User: The target is a Big-1 domain-containing protein from a Flavobacteriales bacterium.

Target sequence: MIKQKLYKIILLFVAFSLTQCYTDPFFTLTVEIVDQNLNPVENVNIVIEATDVDNGTTIDGSIIFFEGITNNQGVVEFDFENKAFVSARACITLNDINMCKEGHIYLEANTNKNLTLMIDEGDCIYCY

Starting nanobody, numbered sequentially: QVQLVESGGGLVQAGGSLRLSCAASGFTISTYIGHWYRQAPGKEREWVAAIGAIGGSTHYADSVKGRFTISRDNAKNTVYLQMNSLKPEDTAVYYCNVRDATRAGSGDEYWGQGTQVTVSS

This is the structural model for those sequences.
Amino acid sequence: MIKQKLYKIILLFVAFSLTQCYTDPFFTLTVEIVDQNLNPVENVNIVIEATDVDNGTTIDGSIIFFEGITNNQGVVEFDFENKAFVSARACITLNDINMCKEGHIYLEANTNKNLTLMIDEGDCIYCY
Amino acid sequence: QVQLVESGGGLVQAGGSLRLSCAASGFTISTYIGHWYRQAPGKEREWVAAIGAIGGSTHYADSVKGRFTISRDNAKNTVYLQMNSLKPEDTAVYYCNVRDATRAGSGDEYWGQGTQVTVSS
Repeated sequence: MIKQKLYKIILLFVAFSLTQCYTDPFFTLTVEIVDQNLNPVENVNIVIEATDVDNGTTIDGSIIFFEGITNNQGVVEFDFENKAFVSARACITLNDINMCKEGHIYLEANTNKNLTLMIDEGDCIYCY
Repeated sequence: QVQLVESGGGLVQAGGSLRLSCAASGFTISTYIGHWYRQAPGKEREWVAAIGAIGGSTHYADSVKGRFTISRDNAKNTVYLQMNSLKPEDTAVYYCNVRDATRAGSGDEYWGQGTQVTVSS
């Protein structure tokens, strides 16, 4: 009698707890831009091309773009819905000199990824 | 009410042109990235083009480069897709999407209902 009531109470708590423990996975990327002296660079334009990955293969129909501008600590954060292959392109003109860098990173579930790009002088064709 | 509405689809002969419009109402798209996708019957959705929030960068799928041009007019709250030299394989429902520049799935994403484009030989 007491055992049956206890089992019912425990089952209710377990069922209730299972419904409250679910969280969606997160996928985040922080892009940090530094100069050749490793100082942060603010106001850098970042273009993100993200493509979802399934079983190690990219899914062309999932291509999506983001953009952002680095803050005074040289960083910008992006949130994604799925694991993805990401191309990041950093672009800025400083003192009439075009500065850029491209980088790549793979995003995984429940992981905060960091990508540091050291911008450098170049023709920066992908920026325009 | 918040919505995106595509227009400008229709039937066109191969080699012809169409201009699609994606007009937003109930919100301002000036800080959103615009995308066009398409889906032909029995096929997976395909990304077509993207345009940056201030109208700077444009990006295209290889299958449409040189034929399609994405643009935006923030004063009209609208994203456009100019489609030239159309081919039968461009036949699909075309969908407009706009989203926050830095966030996926975070509530500031909108989809249109789609507009049919049919290219006959």

Model: All structures and outcomes here are computed predictions, not laboratory measurements.

User: Is Ile54 to Arg with Arg103 to Lys predicted to improve on the starting nanobody?

Model: No, it is a large step backward. Originally, CDR2's Ile54 grazes target Glu67, and CDR3's Arg103 forms a salt bridge with target Asp79. Lysine keeps that charge, but the design cannot be placed reliably, leaving the cause unclear.

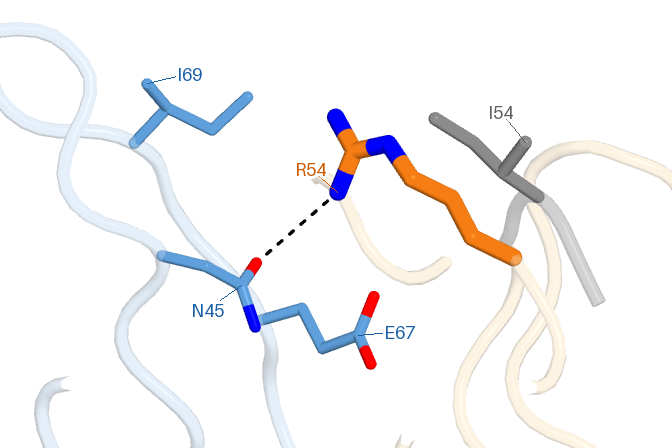
Ile54 to Arg near target Asn45, Glu67 and Ile69, with the old side chain gray, the new orange and target residues blue. Here and below, any dashes link polar atoms that lie close in one sampled model; the description keeps to bonds found in a majority of the models.

User: Weaker or stronger: Ile33 to Phe, Gly52 to Ser, Asp100 to Asn and Thr102 to Gly?

Model: Much weaker in prediction, with no dependable structure. CDR1's Ile33 originally rests against target Phe65, Phe66 and Glu67, where phenylalanine might be too bulky. Glycine may also loosen CDR3, where Thr102 meets target Phe78 and Asp79.

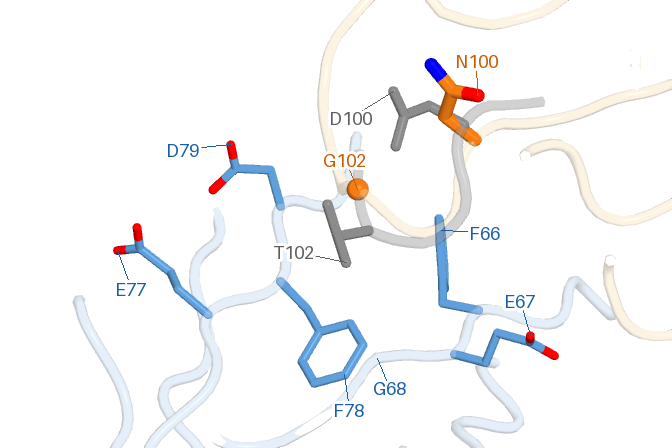
Thr102 to Gly and Asp100 to Asn, overlaid on the earlier pose near target Phe66, Phe78 and Asp79.

User: Do Gly52 to Leu, Ala101 to Ser, Thr102 to Pro and Glu109 to Lys weaken binding?

Model: No, predicted binding is stronger, making this the best design so far. Where glycine offered almost nothing, Leu52 fills space against target Val47, Phe65 and Glu67. In CDR3, Lys109 replaces a like-charge encounter with target Glu81 with a salt bridge. Both plausibly help, though neither is isolated. Ser101 and Pro102 meet target Phe66, giving up their predecessors' backbone hydrogen bonds.

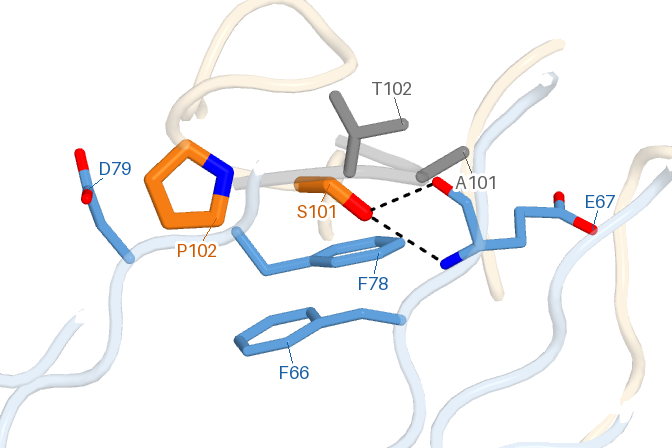
Thr102 to Pro and Ala101 to Ser near target Phe66 and Asp79, with the old binder overlaid on the new pose.

User: Should Ala53 to Met and Ile54 to Arg go into affinity maturation?

Model: No, they are predicted to undermine binding severely. In the best design so far, both CDR2 backbones hydrogen-bond to target Glu67. Longer side chains might disturb this, but no trustworthy pose emerges.

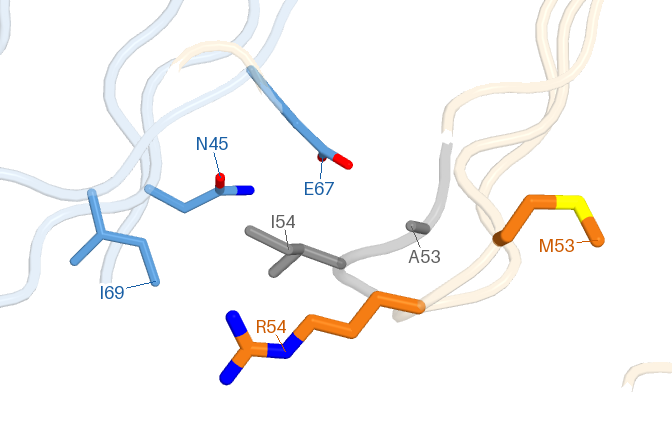
Ala53 to Met and Ile54 to Arg, overlaid on the earlier pose near target Glu67 and Ile69.

User: Categorise Leu52 to Met with Ala104 to Ser: affinity-enhancing, reducing or neutral.

Model: Affinity-enhancing in prediction, so both substitutions carry forward. Met52 keeps leucine's partners, and the binder's Gly55 gains a backbone hydrogen bond to target Glu67. Perhaps flexible methionine fits better. CDR3's Ser104 loses alanine's contacts with target Glu77 and Phe78, so contacts only partly explain the gain.

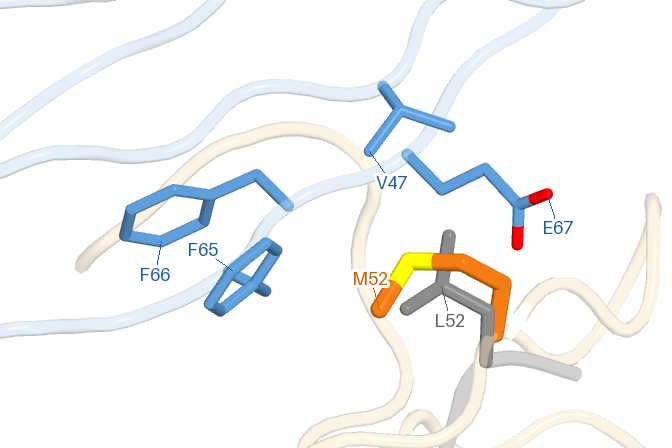
Leu52 to Met beside target Val47, Phe65 and Glu67.

User: Is the design with Ile54 to Tyr, Gly55 to His, Ser101 to His and Arg103 to Asn a stronger binder?

Model: No, it is predicted to be far weaker. Tyr54 preserves isoleucine's contacts, while His55 reaches target Asn45 but loses the hydrogen bond to target Glu67. Short Asn103 gives up arginine's packing against target Phe78. Either loss may matter.

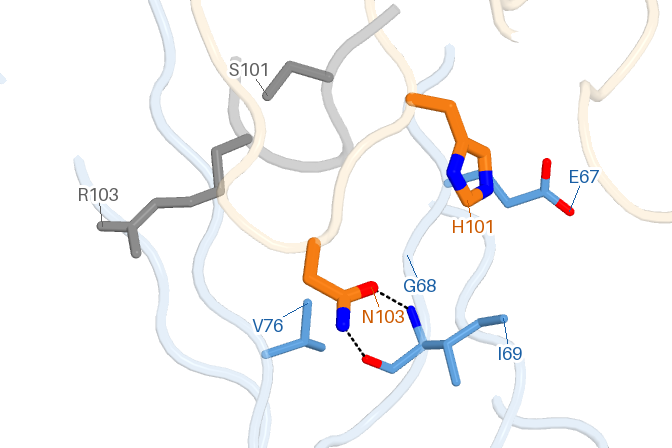
Arg103 to Asn and Ser101 to His near target Glu67 and Ile69, with the old binder overlaid on the new pose.

User: Do Met52 to Gly, Ile54 to Arg, Gly105 to Ser and Ser106 to Pro improve on the best design so far?

Model: No, the prediction is a major setback, without a credible pose. Removing methionine probably empties the space beside target Val47 and Phe65. CDR3's Gly105 and Ser106 had little contact to lose.

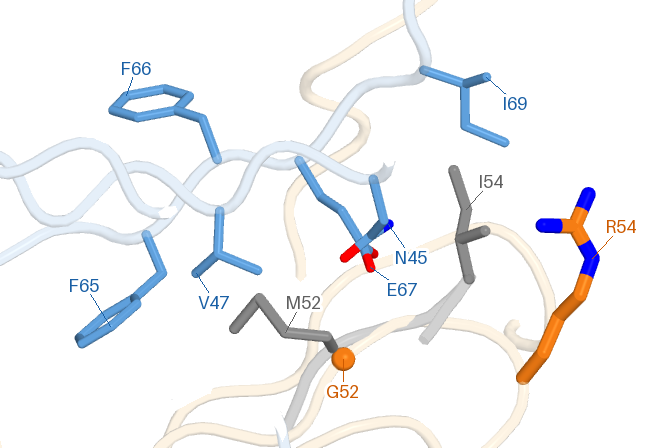
Met52 to Gly and Ile54 to Arg, overlaid on the earlier pose near target Val47, Phe65 and Glu67.

User: Weaker or stronger: Ala50 to Val, Gly55 to Asp, Ser101 to Val and Ser104 to Pro?

Model: Far weaker, as modelled. CDR2's Val50 still meets target Phe65. Asp55 hydrogen-bonds to target Asn45 but brings negative charge near target Glu67, possibly causing repulsion. The binder's Arg103 also leaves target Phe78.

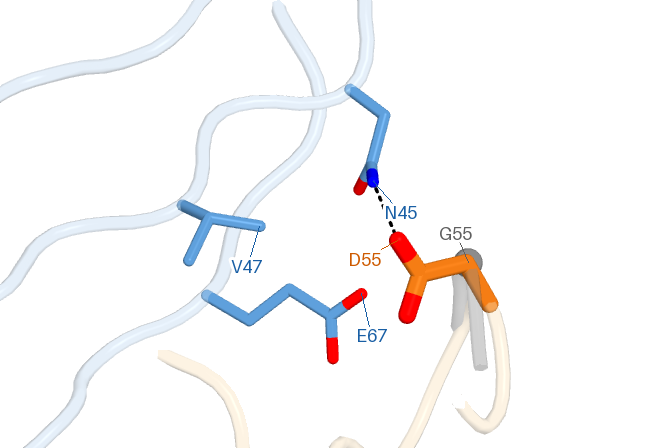
Gly55 to Asp beside target Asn45 and Glu67.

User: Do Met52 to Lys and Gly105 to His weaken binding?

Model: Yes, predicted binding falls sharply, and placement is uncertain. Lysine would put charge against target Val47 and Phe65, which probably prefer an oily neighbour. Histidine could also crowd target Asp79 and Glu81, which Gly105 only skims.

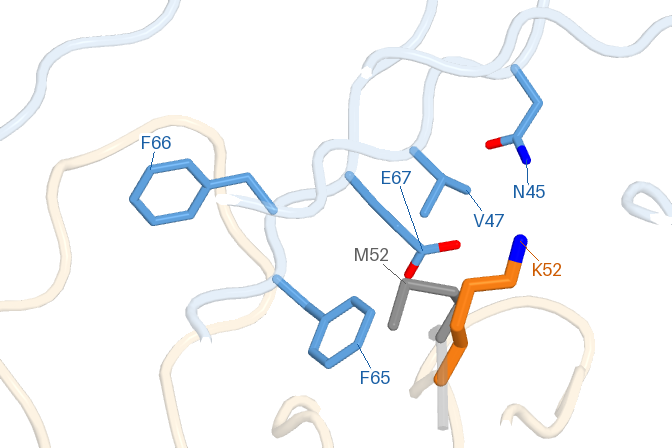
Met52 to Lys near target Val47, Phe65 and Glu67.

User: Should Gly55 to Asp, Gly56 to Tyr, Ser57 to Ile and Gly105 to Ala go into affinity maturation?

Model: No, they are expected to reduce binding. Ala105 gains contact with target Asp79, Phe80 and Glu81, but CDR2's Tyr56 and Ile57 add little. Asp55 again sits near target Glu67, now without the backbone hydrogen bond, and the binder's Arg103 loses target Phe78. These costs may outweigh the gain.

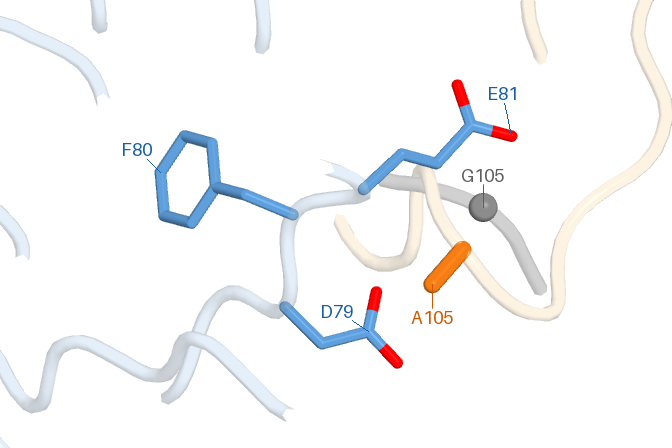
Gly105 to Ala beside target Asp79, Phe80 and Glu81.

User: How would you categorise His35 to Val with Gly55 to Gln?

Model: Roughly affinity-neutral in prediction, so neither is kept. In CDR1, Val35 loses histidine's packing and its hydrogen bond to target Phe65's backbone. Uncharged Gln55 keeps the bond to target Glu67 and reaches target Asn45, while the binder's Ser104 bonds to target Asp79. Gains and losses may cancel.

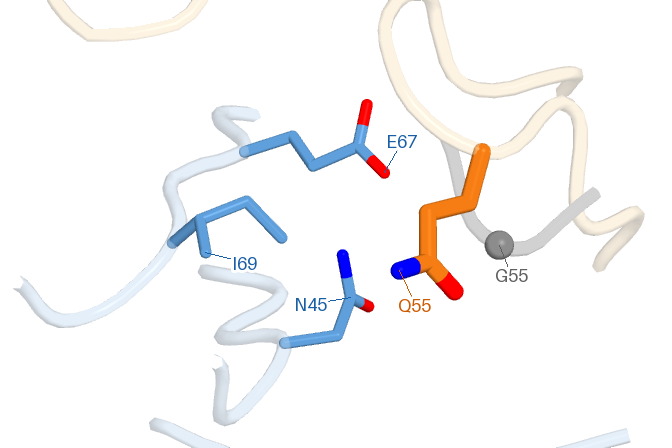
Gly55 to Gln beside target Asn45 and Glu67.

User: Does Ser57 to Glu with Pro102 to Leu give a stronger binder?

Model: No, a weaker one is predicted. Glu57 adds charge to an acidic target's surroundings without finding a partner, and Leu102 loses proline's light contacts. The binder's Gly55 and Arg103 release target Glu67 and Phe78, respectively, perhaps because the loops shift.

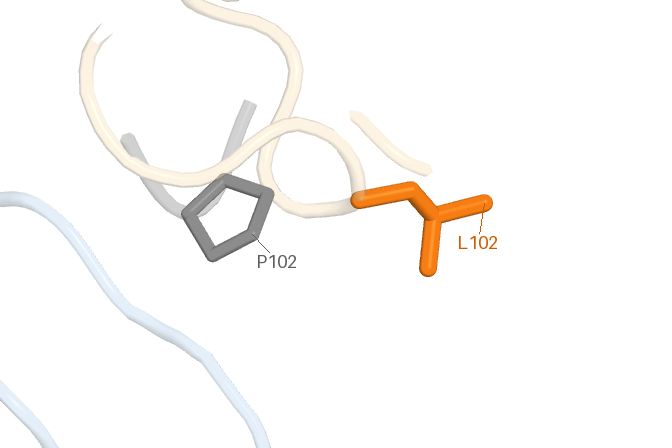
Pro102 to Leu, with the old binder overlaid on the new pose and no target residue close enough to draw.

User: Do Ile54 to Arg, Pro102 to Gly, Ser104 to Ala and Lys109 to Glu improve on the best design so far?

Model: No, they are a predicted step backward. Arg54 trades packing against target Glu67 and Ile69 for contact with target Asn45, and Gly102 makes no lasting contact. Glu109 forfeits the salt bridge to target Glu81, a likely contributor.

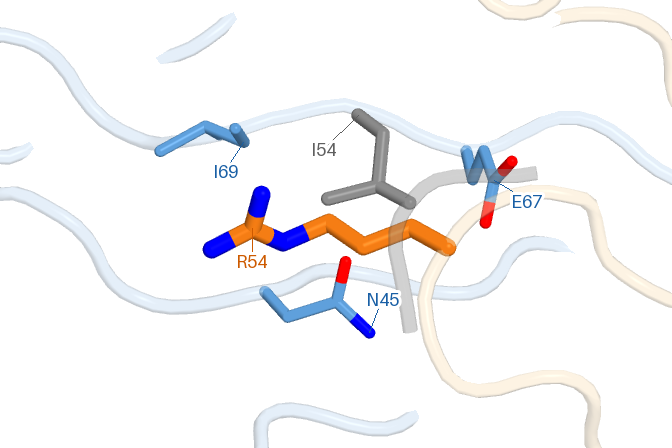
Ile54 to Arg near target Asn45, Glu67 and Ile69.

User: Weaker or stronger: Ile54 to Arg, Pro102 to Ser, Ser104 to Pro and Ser106 to Pro?

Model: Neither; predicted binding is about equal, so the best design so far stays. Arg54 again meets target Asn45 and is evidently tolerable here. Ser102 stays clear, but the new prolines lie along target Val76 through Glu81, possibly compensating as the binder's Arg103 leaves target Phe78.

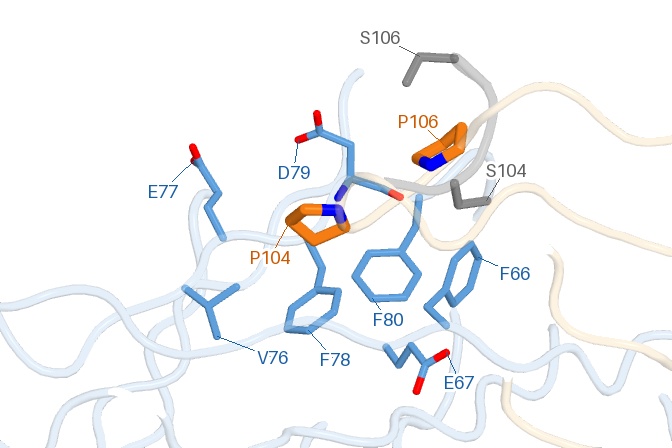
Ser104 to Pro and Ser106 to Pro along target Val76 through Phe80, with the old binder overlaid on the new pose.

User: Do Gly34 to Ala, Met52 to Gly, Pro102 to Thr and Gly105 to Ser weaken binding?

Model: Yes, greatly, according to the prediction, and no reliable complex forms. CDR1's Gly34 had no lasting target contact. Losing Met52's hydrophobic packing is again a suspect, although both designs that restore Gly52 also carry Ser105.

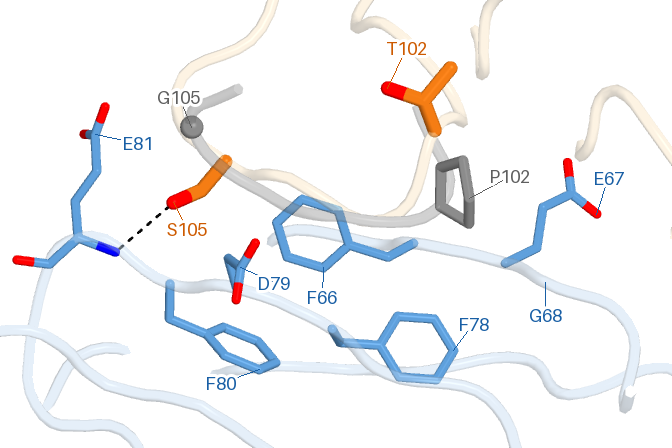
Gly105 to Ser and Pro102 to Thr near target Phe66, Phe78 and Asp79.

User: Should Ser57 to Asp, Arg99 to Ser, Arg103 to His and Ser104 to Phe go into affinity maturation?

Model: No, they are predicted to damage binding badly. In CDR3, Ser99 hydrogen-bonds to target Phe65's backbone but loses arginine's packing against target Ile64 and Phe66, while His103 loses target Phe78. Phe104 reaches target Phe66 and Glu81, apparently too little to replace those long, positive side chains.

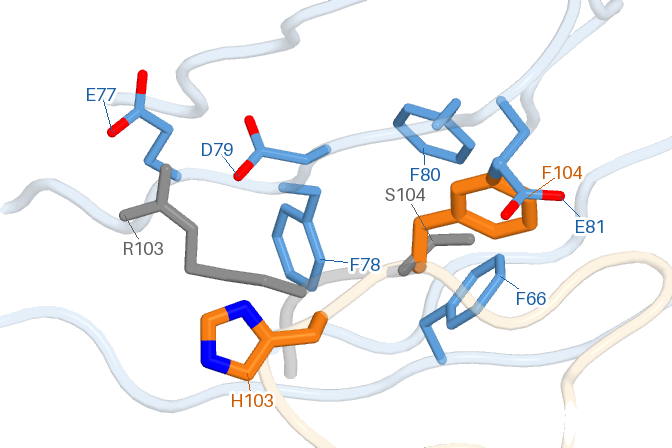
Arg103 to His and Ser104 to Phe near target Phe66, Phe78 and Glu81.

User: Which design is best overall, and what does this target want?

Model: The best combines Gly52 to Met, Ala101 to Ser, Thr102 to Pro, Ala104 to Ser and Glu109 to Lys. It is predicted to bind far better than the start, with a confidently modelled interface.

Its sequence: QVQLVESGGGLVQAGGSLRLSCAASGFTISTYIGHWYRQAPGKEREWVAAIMAIGGSTHYADSVKGRFTISRDNAKNTVYLQMNSLKPEDTAVYYCNVRDSPRSGSGDKYWGQGTQVTVSS

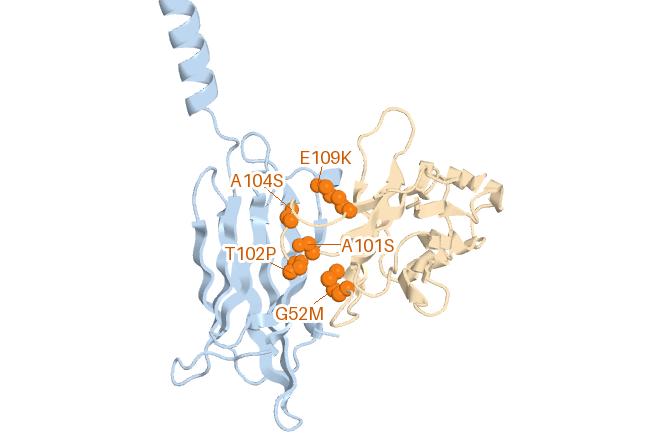
The whole final complex, with the target pale blue, the binder pale orange and changed side chains as orange spheres.

The predictions favor covering target Ile63 through Glu67, especially Phe65, with the binder's Ile33, Trp47, Ala50, His59 and a sizeable hydrophobic residue at 52, methionine or leucine. The binder's His35, Tyr37 and Arg45 hydrogen-bond to the target's backbone, though His35 appears replaceable, and the backbone of binder residues 53 to 55 holds target Glu67.

In CDR3, they favor Lys109 opposite target Glu81, Arg99 against target Ile64 and Phe66, and Arg103 against target Phe78, unless other contacts compensate. They disfavor small or charged residues at binder position 52 and acidic ones at 55, 57 and 109. Because substitutions always come in groups, these individual preferences remain inferences.